Researcher: How does a helical minibinder grip a site where greasy side chains lie among exposed backbone and charged groups? The target is a bacterial multi-ubiquitin domain-containing protein, or possibly one domain of it.

Target sequence: MSPEDKPSKPEKPDNPSRYEIIVNGQVQEVPSATVTFEQIVALAFPEHSSNTDLTFVITYRKAHSPKEGSLAEGGSVEVKHRGTIINVTFTRRS

Starting binder: SERRTLEQLVRLLEILVDEDEVEDPIEFIREVVESGRGKVDFRKVLRILEEILKELEGKDPKEQKRVLRRIIRKMREELERMEEEEEN

Modelled complex:
Amino acid sequence: MSPEDKPSKPEKPDNPSRYEIIVNGQVQEVPSATVTFEQIVALAFPEHSSNTDLTFVITYRKAHSPKEGSLAEGGSVEVKHRGTIINVTFTRRS
Amino acid sequence: SERRTLEQLVRLLEILVDEDEVEDPIEFIREVVESGRGKVDFRKVLRILEEILKELEGKDPKEQKRVLRRIIRKMREELERMEEEEEN
Repeated sequence: MSPEDKPSKPEKPDNPSRYEIIVNGQVQEVPSATVTFEQIVALAFPEHSSNTDLTFVITYRKAHSPKEGSLAEGGSVEVKHRGTIINVTFTRRS
Repeated sequence: SERRTLEQLVRLLEILVDEDEVEDPIEFIREVVESGRGKVDFRKVLRILEEILKELEGKDPKEQKRVLRRIIRKMREELERMEEEEEN
């Protein structure tokens, strides 16, 4: 193993320190490209985020691979620097 | 408030015009409108976005972004006026 090897360096842009996503039509800032289910619920419904009587449904579009889908509890989505669109709804648990 | 409405609009439109990956401004605005449709807090924002969509009709994406940059400039000037009035 030689420290003088000349690896092909991929051009790696600096990760932004802030990401802008659109949650239920509203621009929100997050500190990382990895955005969790819990973060999204807190952004969309801060008054309901601790309410165990509610079930939240999250979908997203224009994200980073995969570009779109649904986000389950305990999961996360990889968002673009700016412009990922996230929809959040809820229903009562029965 | 009217100030918060303009701030949200500027942030949304700047994402659109500044991101190279947004190739279709009308499609992006429609996605945002659908994301916020039915949310009471965003009725004014959504109405203004729908008016902007009408202004973009019939233009190619480069012309659309040029129009949007002009709109952003006017909104930022209005925001500056609102901030000056609040400090006086």

Modeller: It has to cover nonpolar surface without stranding polar groups. The structures and binding effects here may be plausible, but all are computed, not measured. Each mutant is compared with the baseline, the best design so far.

Researcher: Take I15W with E19W. The binder's I15, in helix 1, touches target V27 and R82, and loop residue E19 forms a salt bridge with R82.

Modeller: This is a far poorer predicted binder, with no reliable docking arrangement. The bulky rings may not fit, and the charge pairing is gone, but the mutations cannot be judged separately.

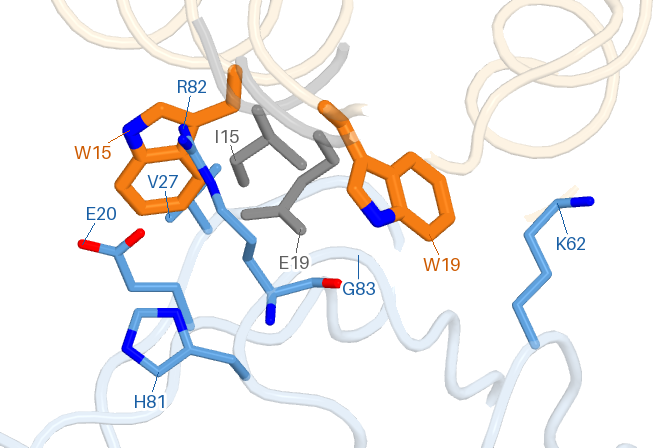
I15W and E19W near target V27 and R82, with old side chains gray, new ones orange and target residues blue. Dashes in these pictures mark polar contacts in a single prediction; the description keeps to bonds found in a majority of the models.

Researcher: What about E31R with S35A, in helix 2? E31 pairs with target R61 and touches I85, while S35 hydrogen-bonds to target N87 and the G25 backbone.

Modeller: Computed binding goes down sharply, and no dependable placement emerges. Arginine could repel target R61, and alanine lacks serine's hydroxyl, so either might be responsible.

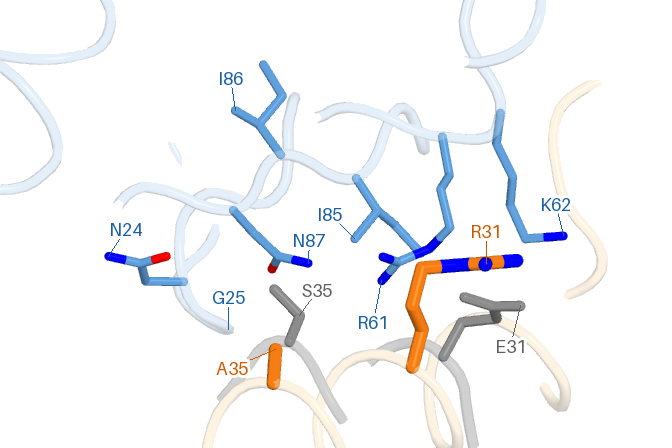
E31R and S35A beside target G25, R61, I85 and N87.

Researcher: And L12Y? That helix 1 leucine rests against target I22 and V27.

Modeller: Predicted affinity falls steeply. Tyrosine keeps those contacts and hydrogen-bonds to the target backbone at G25 and Q26, but binder I15 leaves target V27 and binder E27 loses its salt bridge to target K62. The larger ring probably disturbs the surrounding fit.

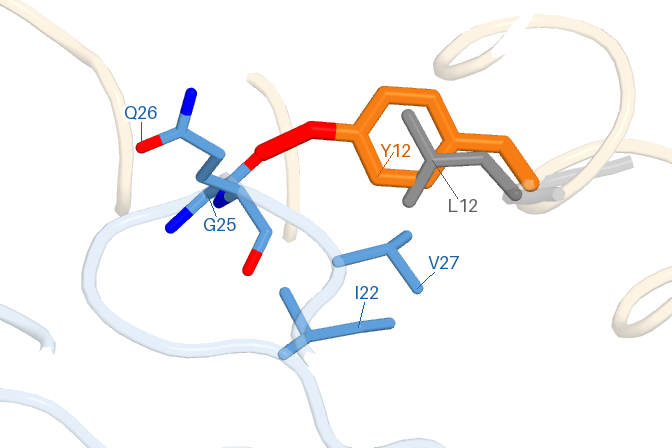
L12Y with target I22, G25, Q26 and V27.

Researcher: In helix 1, Q8 hydrogen-bonds to the backbone of target V27. What does Q8N do?

Modeller: It is predicted to improve binding greatly, and becomes the baseline. Asparagine keeps that bond, adds others to target Q26 and the G25 backbone, and nestles against Q26. Being a carbon shorter seems to place its amide well along this strand.

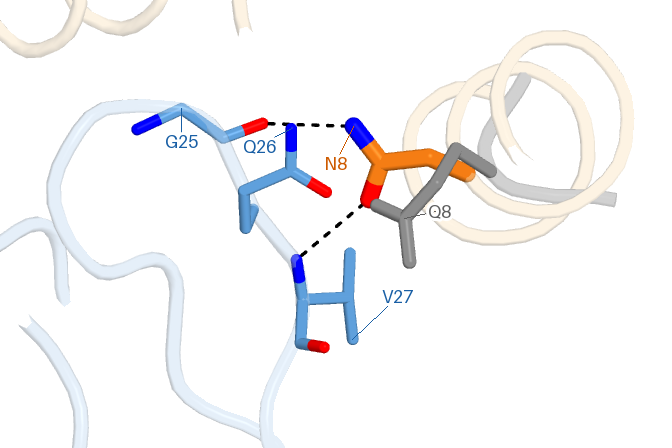
Q8N beside target G25, Q26 and V27.

Researcher: How about I15F with E31A? I15 now touches target I22, V27 and R82, and E31 pairs with target R61 and lies against K62.

Modeller: The mutant is predicted to bind much worse. It docks differently, with F15 against target T59 and N87 through T89, and A31 against target F45 and F90. Added bulk at one position or lost contact at the other may undermine the original fit.

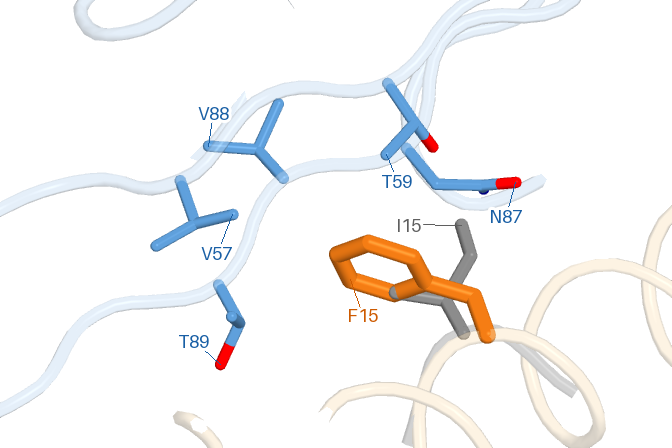
I15F with target T59, N87, V88 and T89.

Researcher: What of E23T, at a binder loop position with no lasting target contact?

Modeller: Computed binding is essentially unchanged. Threonine also stays clear of the target, which likely explains the indifference.

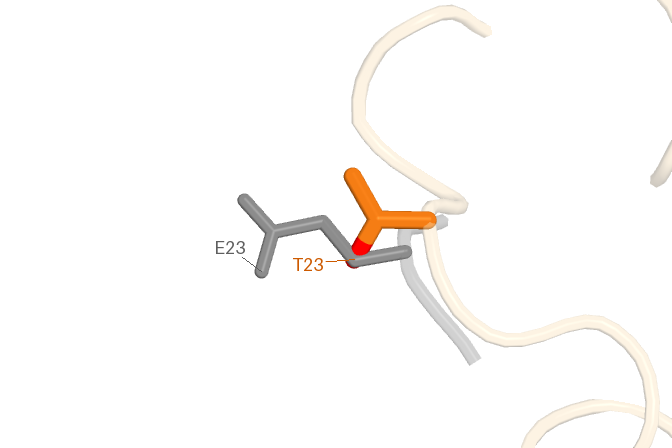
E23T, with no target residue close enough to draw.

Researcher: In the same loop, E21 forms a salt bridge with target K80. Does E21D matter?

Modeller: Predicted affinity holds about level, so E21 stays. Aspartate makes the same bridge, suggesting that the flexible lysine accommodates either length of acid.

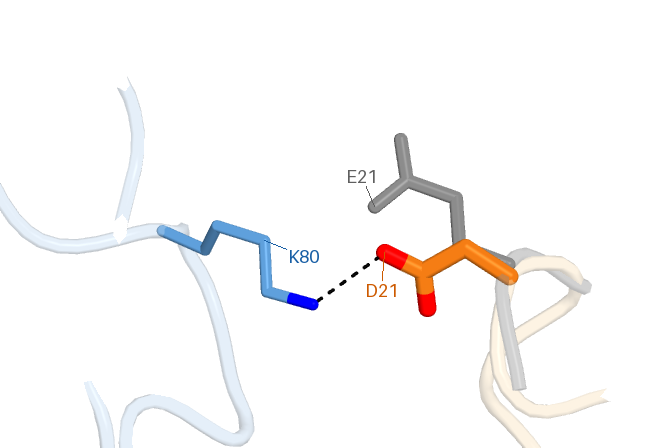
E21D beside target K80.

Researcher: And R11H, in helix 1? The arginine touches target V27 and bridges to the target acids E20 and E29.

Modeller: That is a poorer predicted binder. Histidine keeps the V27 contact but loses the salt bridges, presumably because it is shorter and mostly uncharged.

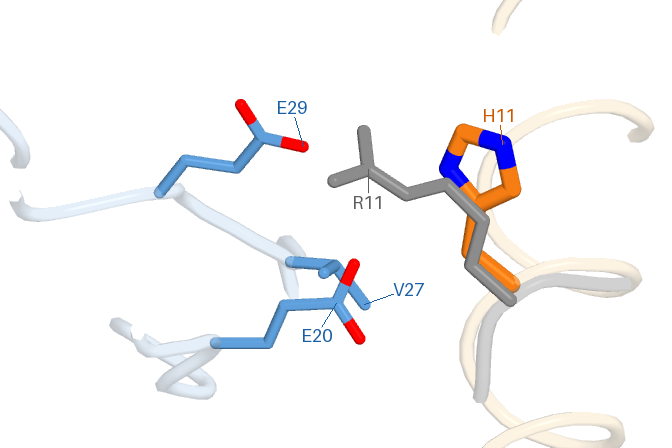
R11H with target E20, V27 and E29.

Researcher: Consider E31L with N88Q. E31 meets target R61 and K62, while the binder's terminal N88 has no regular partner.

Modeller: The mutant is predicted to bind about as well, and is not kept. Leucine lies against target R61, K62 and I85, and Q88 remains free. Nonpolar contact may compensate for the lost salt bridge to R61.

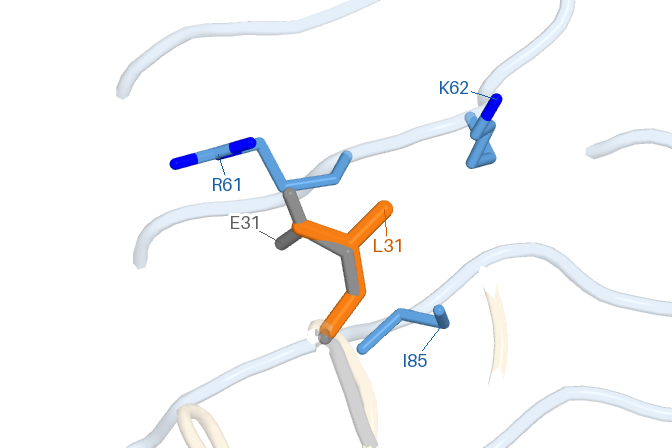
E31L among target R61, K62 and I85.

Researcher: What about S35Q? The serine hydrogen-bonds to the target G25 backbone and, through its own backbone, to target N87.

Modeller: It is predicted to impair binding severely. Glutamine reaches target N24, I85 and N87 and bonds to the backbone of G25 and I86. However, binder N8 loses its bond to target Q26, and binder V32 leaves target I22. The longer side chain may wedge the surfaces apart.

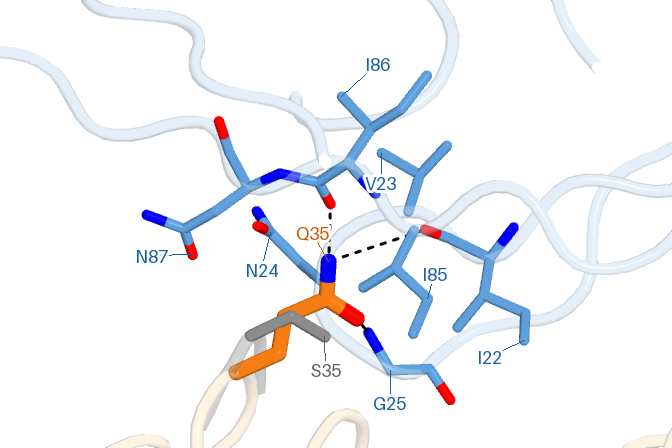
S35Q with target N24, G25, I85, I86 and N87.

Researcher: Take D41L with F42L, in the loop after helix 2. The D41 backbone bonds to target Q26, and F42 lies over target G25.

Modeller: Computed binding goes down a long way. Neither leucine holds a target contact, binder N8 loses its Q26 bond, and the salt bridges to target R61 and K62 disappear. The loop may help seat the whole binder, though either mutation could be the cause.

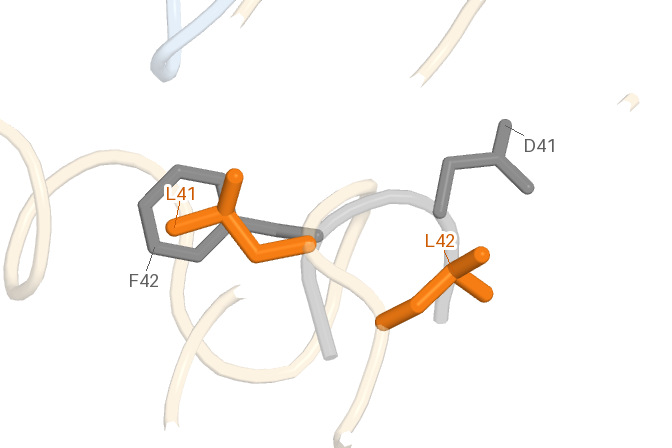
D41L and F42L, with no target residue near enough to draw.

Researcher: And N8K with E19I? N8 bonds along target G25 to V27, while E19 leans on target R82.

Modeller: Predicted affinity falls heavily. Isoleucine still touches R82, but lysine only grazes target Q26. Losing the amide's hydrogen bonds is a likely cause, although E19I may contribute.

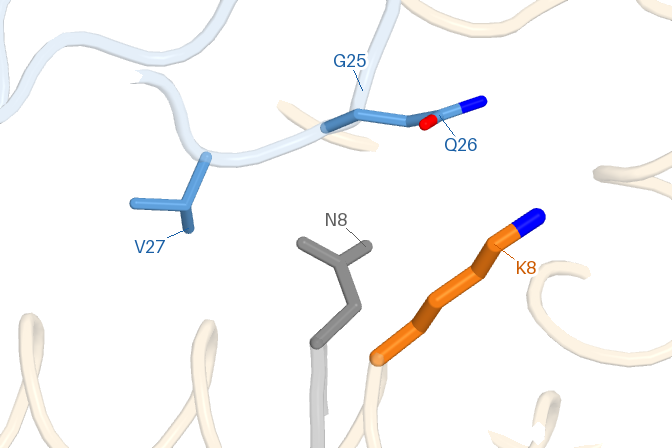
N8K beside target G25, Q26 and V27.

Researcher: What happens with D18E and K39M? D18, in helix 1, just brushes target R82, and loop residue K39 touches target N24.

Modeller: The pair is predicted to improve binding, and both enter the baseline. Glutamate reaches far enough for a salt bridge with R82, while methionine keeps the N24 contact without a charge. Either or both could account for the gain.

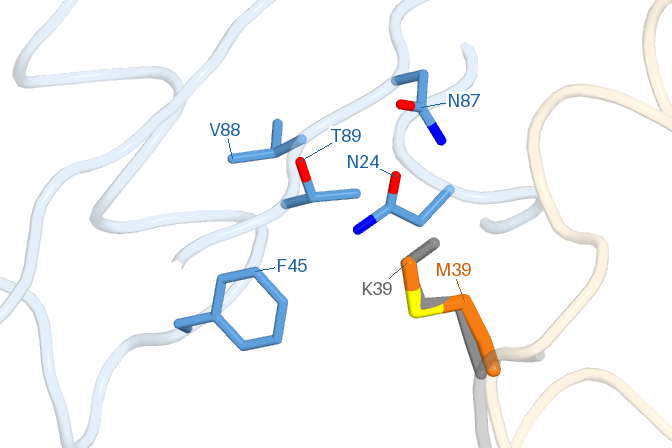
K39M near target N24, F45 and N87.

Researcher: How does E27P fare? That helix 2 glutamate pairs with target K62.

Modeller: It is predicted to bind worse. Proline makes no lasting target contact, and binder E31 also slips off K62. Despite some new contacts elsewhere, the missing charge probably matters, and proline may alter the helix start.

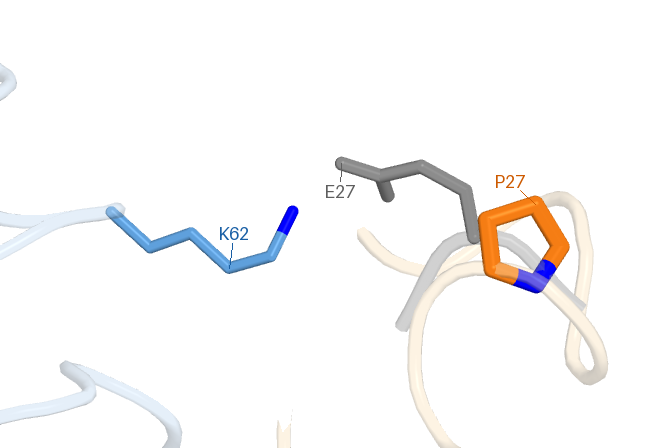
E27P near target K62.

Researcher: And V32L, where the helix 2 valine sits against target I22 and I85?

Modeller: Computed binding goes down. Leucine touches I22 but not I85, and binder N8 and D41 both lose their bonds to target Q26. Valine's compact shape appears to suit this spot better.

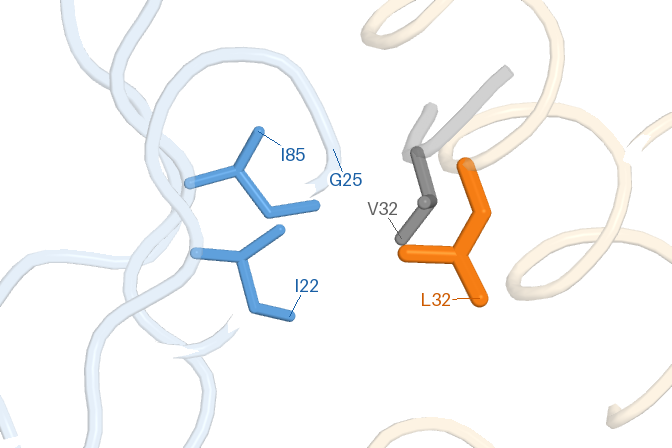
V32L with target I22, G25 and I85.

Researcher: Both E18 and E19 now form salt bridges with target R82. What about E18D with E19Y?

Modeller: The result is a poorer predicted binder. Aspartate hardly reaches R82, tyrosine touches it without pairing charges, and the bonds from binder N8 and D41 to target Q26 vanish. R82 seems to favor an acid within reach, though neither mutation is isolated.

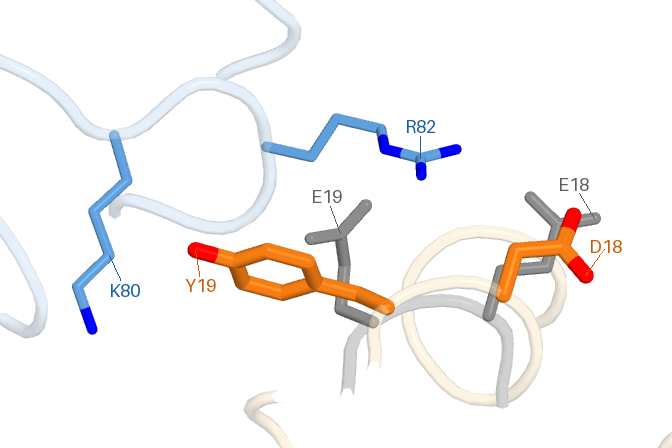
E18D and E19Y near target K80 and R82.

Researcher: Take E31T with L46E. E31 lies against target R61 and K62, bridging to R61, while L46 in helix 3 has no persistent target contact.

Modeller: Predicted affinity rises, and both join the baseline. Threonine fits against target R61, K62 and I85, and binder E27 takes over the R61 salt bridge, which may make an acid at 31 unnecessary. E46 stays off the target, but an indirect contribution is possible.

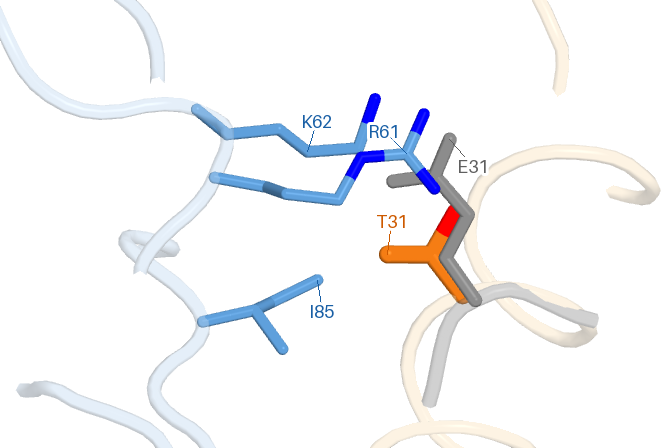
E31T among target R61, K62 and I85.

Researcher: What about E19D with F28W? E19 pairs with target R82, and F28, in helix 2, rests on target K62 and I85.

Modeller: Computed binding hardly moves, so the baseline stands. Aspartate switches to target K80, tryptophan adds contact with target I22, and binder E27 loses its bridge to target R61. Gains and losses may cancel.

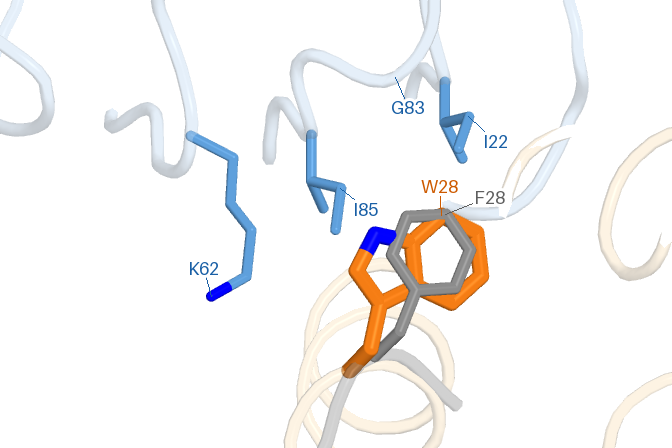
F28W with target I22, K62, G83 and I85.

Researcher: And D41A with E78I? The D41 backbone bonds to target Q26, while E78 in helix 4 has no regular target contact.

Modeller: Predicted affinity is about the same, and neither is kept. I78 stays off the target, and binder N8 loses its Q26 bond. Alanine preserves the backbone bond, suggesting that the acid at 41 is dispensable.

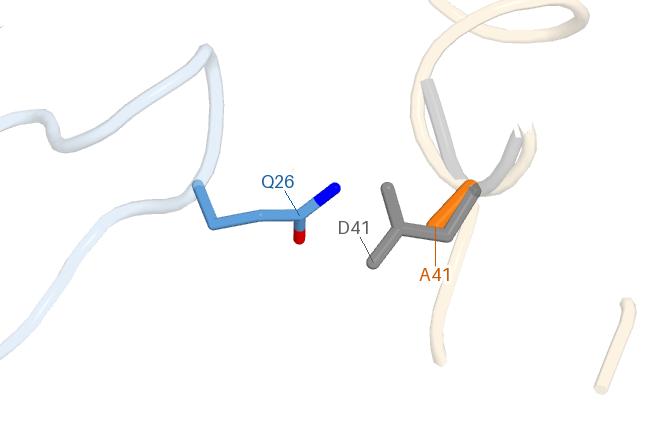
D41A beside target Q26.

Researcher: Which design comes out best overall?

Modeller: The one carrying Q8N, D18E, E31T, K39M and L46E. It is a far better predicted binder than the start, with a confidently modelled interface. In that model M39 also reaches target F45, while the E18 salt bridge is no longer evident.

Final binder: SERRTLENLVRLLEILVEEDEVEDPIEFIRTVVESGRGMVDFRKVERILEEILKELEGKDPKEQKRVLRRIIRKMREELERMEEEEEN

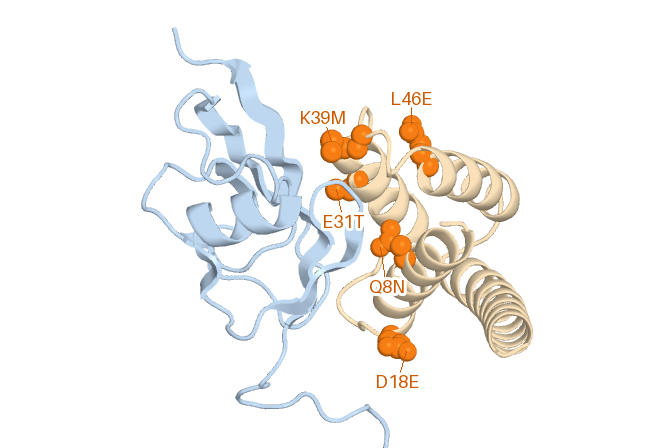
The final complex, with the target pale blue, the binder pale orange and side chains that differ from the start as orange spheres.

Researcher: So what does this target want from a binder?

Modeller: The predictions favor asparagine at binder position 8, bonding along target G25 to V27, and aliphatic L12, I15 and V32 over target I22, V27 and I85. They favor an aromatic at 28, a small serine at 35, and a loop that brings the backbone of 41 to target Q26 and F42 to target G25. Uncharged T31 and M39 fit too, though each arrives with another mutation.

Around that core, they favor arginine at 11 for target E20, and acids at 19, 21 and 27 for target R82, K80, R61 and K62. They disfavor removing the charges at 11 and 27 or enlarging 12, 32 and 35, and probably also aromatics at 15. Extra contacts from a bigger side chain can come at the expense of its neighbors' fit.